A nanobody against retinoic acid receptor responder protein 2

The starting design is a nanobody modelled against a strand and neighbouring loops of retinoic acid receptor responder protein 2 from Pelobates. All structures and effects here come from computer prediction, not measurement.

Target: MTRFTGAPWMVCVLLSLTVYAEIPKNELTDRQTQAVNIVMEHFHKREHIQNAFNVFSITEATETEFSAGAFVHLQFTLKPTTCRKHQWKQPDCKITKDPRSFHCLACFKFQYGSHQVMSEVKDCVLQRHLSAERKQKWTESCSEVKHKDERPGLLLPGVYSFLKSGNQ

Starting design: QVQLVESGGALVQPGGSLRLSCAASGFTARHYVVRWYRQAPGKEREWVAGMNTLFSSISYEDSVKGRFTISRDDARNTVYLQMNSLKPEDTAVYYCNVENEDEYWGQGTQVTVSS

Numbering runs sequentially along each chain, without an antibody scheme. In CDR1, the binder's R30 and H31 meet the target strand spanning V55 to I58, while its R35 reaches the target loop spanning W88 to I95. CDR2 lies against that loop and a nearby helix, and CDR3 touches both loop and strand. Each trial alters the running best, initially this design, and only improvements are kept.

Q: In trial 1, is R35K+S57N predicted to disrupt association with the target?

A: Yes, severely. The binder's R35 (CDR1) hydrogen-bonds to the backbone of target P91 and C93, and its S57 (CDR2) to that of target K89. The variant has no reliable placement. Lysine may be unable to bridge two backbone groups as arginine does, but either substitution could be responsible.

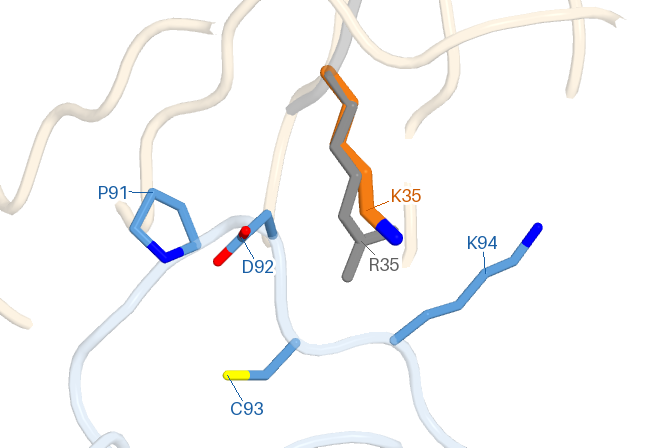
R35K laid onto the earlier pose near target P91 to K94, with the old side chain gray, the new one orange and target residues blue. Dashes in these pictures mark polar contacts in a single prediction; only those that persist from model to model count as bonds in the text.

Q: In trial 2, is the target expected to be bound less tightly after I58G?

A: Yes, far less tightly. The binder's I58 (CDR2) only grazes target P91, which hardly explains why the variant cannot be docked convincingly. Flexible glycine may loosen the structure supporting CDR2.

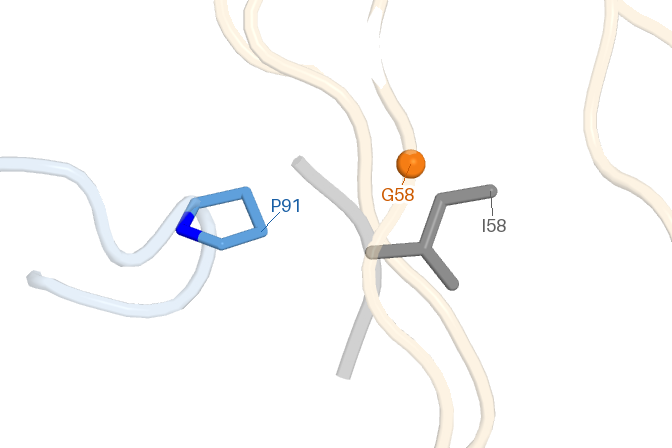
I58G beside target P91.

Q: In trial 3, is G50Q predicted to bind better, worse or the same as the running best?

A: Much worse. The binder's G50 (CDR2) sits just within reach of target P91, and with glutamine no dependable complex emerges. There is probably too little room for that side chain.

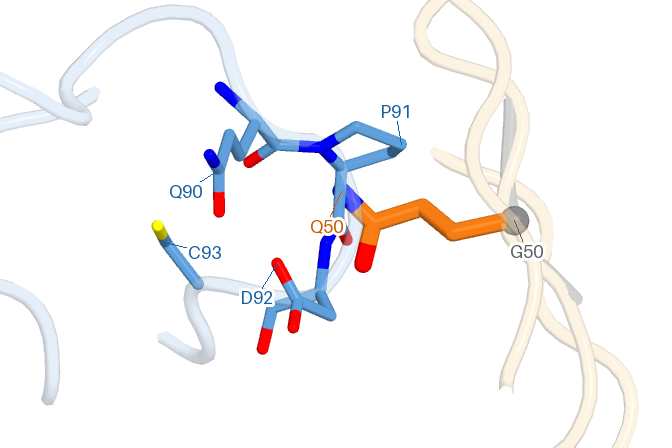
G50Q laid onto the earlier pose near target Q90 to C93.

Q: In trial 4, where does E99S land relative to the running best?

A: Far below it in predicted binding. The binder's E99 (CDR3) rests against target I95, whereas the serine variant has no clear binding position. Serine removes both length and charge, and this trial cannot separate them.

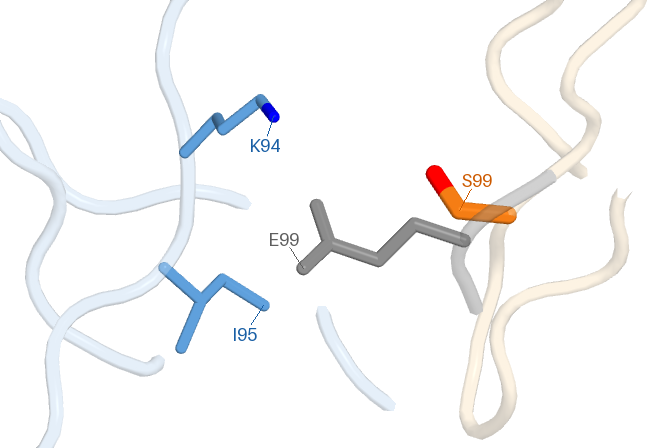
E99S near target K94 and I95.

Q: In trial 5, should E101F go into an affinity-maturation round?

A: No; it is predicted to undermine binding badly. The binder's E101 (CDR3) lies against target F56 and S57. With phenylalanine the modelled arrangement becomes uncertain, perhaps because a rigid ring fits poorly where a flexible, polar chain lay.

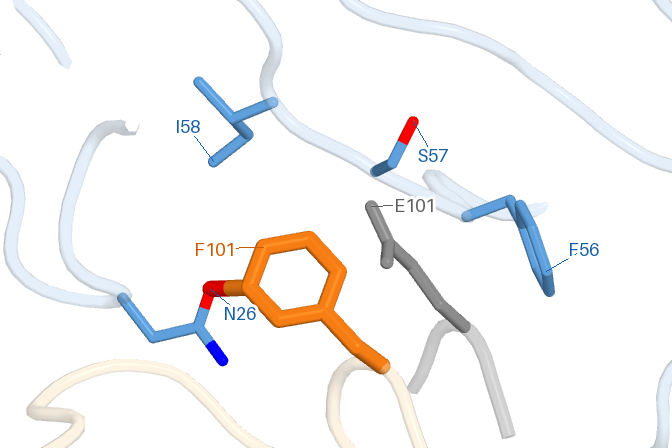
E101F near target F56, S57 and I58.

Q: In trial 6, is L54T predicted to disrupt association?

A: Yes, greatly. The binder's L54 (CDR2) nestles against target L28 and V55, and the variant finds no trustworthy placement. Shorter, more polar threonine likely covers this hydrophobic patch poorly.

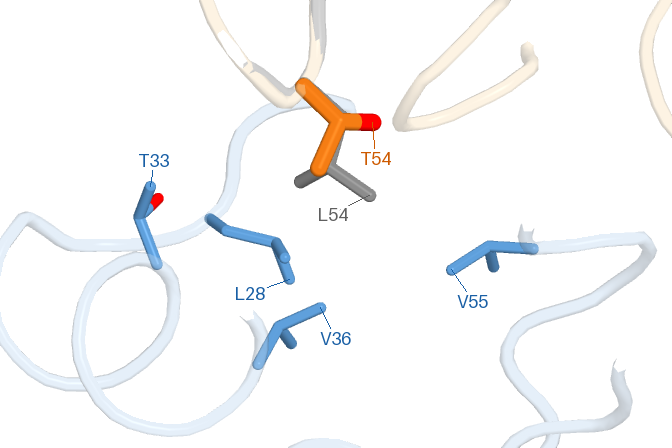
L54T laid onto the earlier pose among target L28, T33, V36 and V55.

Q: In trial 7, is the target expected to be bound less tightly after E99Q?

A: No, about equally tightly, so E99 stays. Glutamine gives up the contact with target I95 and merely brushes target K94. Neither that contact nor the charge seems essential; given serine's result, side-chain length may matter more.

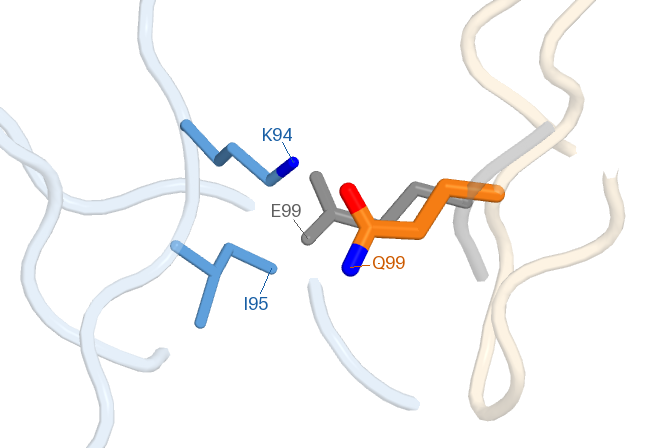
E99Q near target K94 and I95.

Q: In trial 8, is N52H predicted to bind better, worse or the same?

A: Much better, and it becomes the running best. The binder's N52 (CDR2) touches target P91. Histidine keeps that contact while also touching and hydrogen-bonding to target N54. Its polar ring plausibly ties the target's loop and strand into one binding surface.

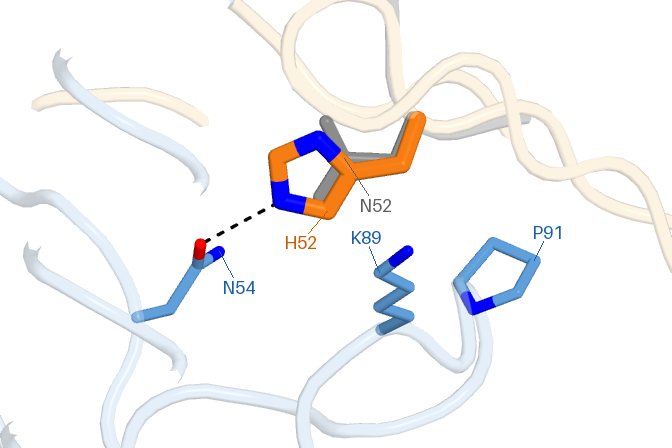
N52H among target N54, K89 and P91.

Q: In trial 9, where does V34M+S57V land relative to the running best?

A: Above it in predicted binding, so both substitutions carry forward. Binder position 34 (CDR1) has no consistent target contact with either residue. At binder position 57, valine still touches target K89 but loses serine's backbone hydrogen bond. The contacts do not explain the gain, and neither substitution can be credited alone.

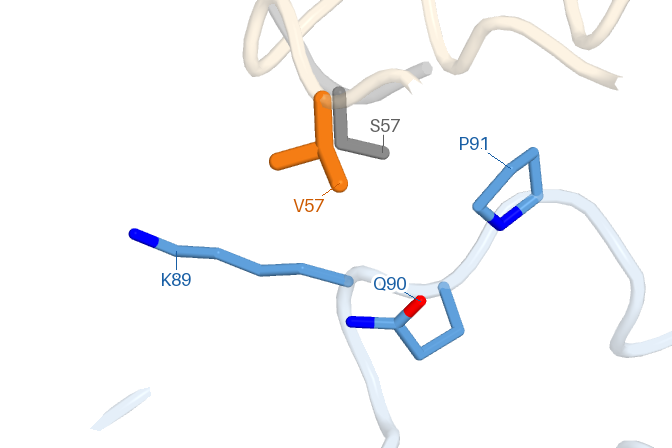
S57V beside target K89, Q90 and P91.

Q: In trial 10, should R30Q go into an affinity-maturation round?

A: It is optional; predicted binding hardly changes, and R30 stays. Arginine touches target N26 and I58. Glutamine lets go of I58 but adds a hydrogen bond to the N26 backbone, apparently an even trade that needs no positive charge.

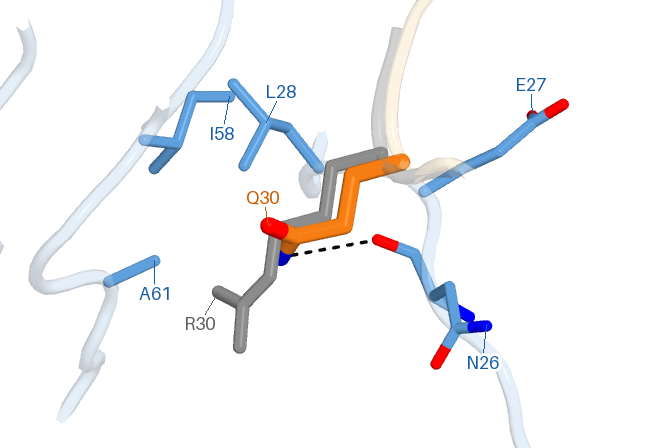
R30Q near target N26, L28 and I58.

Q: In trial 11, is H52N predicted to disrupt association?

A: Yes, association is weakened. The restored asparagine hydrogen-bonds to the backbone of target K89 but abandons target N54. The binder's H31 also loses a hydrogen bond to the backbone of target F56. This supports the idea that histidine helps hold the binder against the strand.

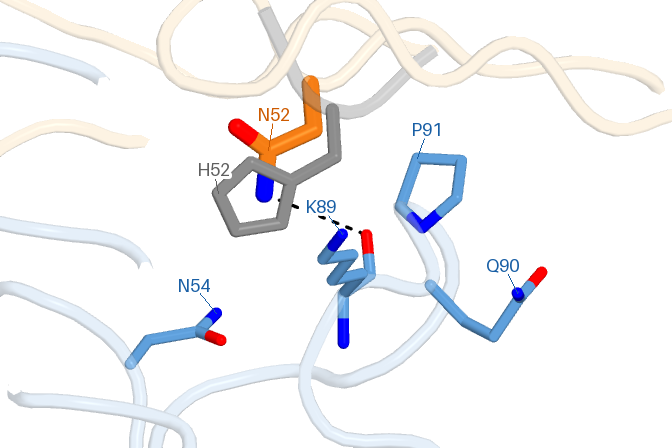
H52N among target N54, K89 and P91.

Q: In trial 12, is the target expected to be bound less tightly after R30H+E101L?

A: Yes, less tightly. At binder position 30, histidine exchanges target N26 for L28 while keeping target I58. The binder's L101 touches target F56 and S57 as glutamate did, but its H31 loses the bond to the F56 backbone. That loss may contribute, though either substitution could cause it.

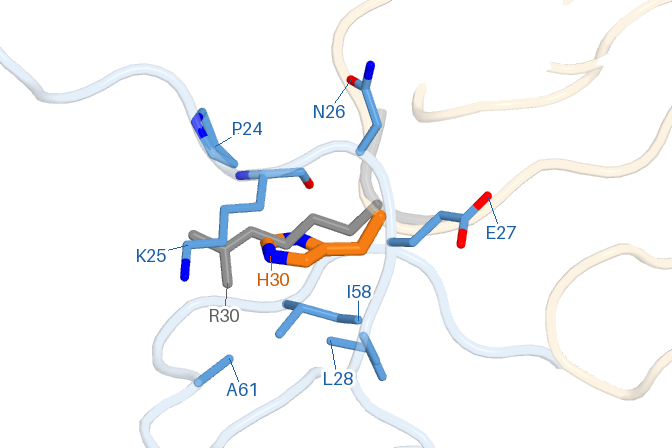
R30H near target N26, L28 and I58.

Q: In trial 13, is R35L predicted to bind better, worse or the same?

A: Much worse. Leucine touches target P91, but its side chain cannot make arginine's hydrogen bonds to the P91 and C93 backbone. The binder's E99 trades target I95 for a salt bridge with target K94, and its R30 gains target L28, yet these do not compensate. Arginine's hydrogen bonds appear to be an anchor.

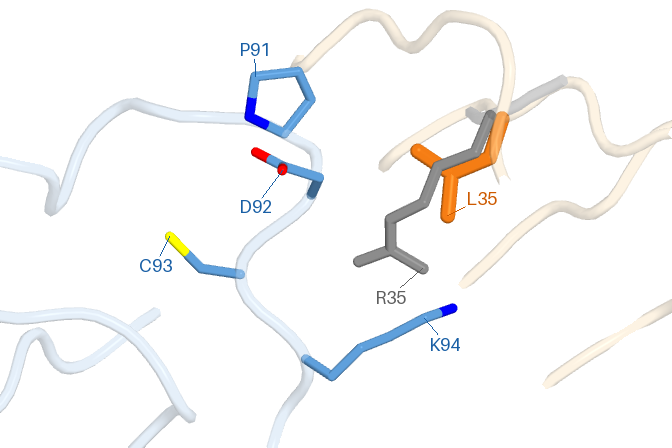
R35L beside target P91 to K94.

Q: In trial 14, where does S59F+E101T land relative to the running best?

A: Far below it in predicted binding. The binder's F59 (CDR2) adds target Q90 to serine's P91 contact, while its T101 keeps target F56 but loses target S57. The binder's R35 and Y37 gain loop contacts, but its F55 and V57 leave target K89, and its H31 loses the bond to target F56. The bulky ring may shift the binder, although the two substitutions' effects cannot be separated.

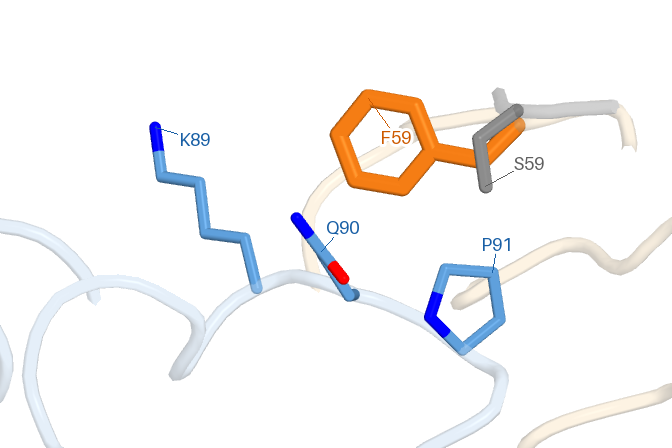
S59F beside target K89, Q90 and P91.

Q: In trial 15, should F55T go into an affinity-maturation round?

A: Yes; it is predicted to boost binding and is kept. The binder's F55 (CDR2) touches target V36, N37, M40, W88 and K89. Threonine retains only W88 and K89, adding a hydrogen bond to the K89 backbone. Elsewhere, the binder's V57 gains target P91, target L28 switches from binder L54 to R30, and binder H52 lies less closely against target N54. The binder's D74 also escapes the like charge of target E27. A smaller, polar residue may let the whole binder settle more comfortably.

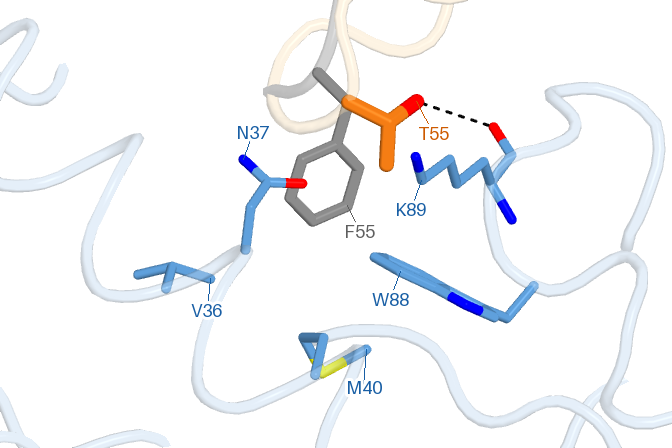
F55T among target V36, N37, M40, W88 and K89.

The overall best carries V34M+N52H+F55T+S57V. Its interface is modelled with confidence, and its predicted binding is far better than the starting design's.

Final design: QVQLVESGGALVQPGGSLRLSCAASGFTARHYVMRWYRQAPGKEREWVAGMHTLTSVISYEDSVKGRFTISRDDARNTVYLQMNSLKPEDTAVYYCNVENEDEYWGQGTQVTVSS

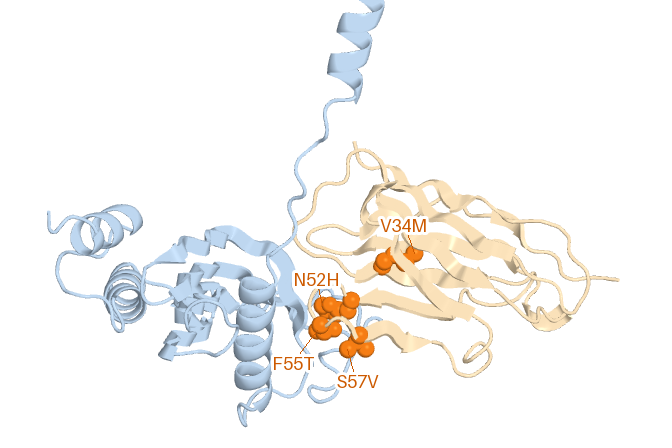
The final complex, with the target pale blue, the binder pale orange and side chains that differ from the start as orange spheres.

The predictions favor a binder that holds the target's loop and strand together. On the binder, that means arginine at 35 to hydrogen-bond to the loop backbone, histidine at 52 to span target P91 and N54, hydrophobic leucine at 54 against target V55, and small, polar threonine at 55 beside target K89. Binder M34 and V57 are supported only as a pair. Glutamine is tolerated at binder positions 30 and 99.

The predictions also favor keeping the binder's G50, I58 and E101, although E101 is changed alone only to phenylalanine. They argue against a large side chain at binder position 50, glycine at 58, a short residue at 99, and changes that cost the binder's H31 its bond to the target strand. Around this site, well-placed hydrogen bonds seem to count for more than added hydrophobic bulk.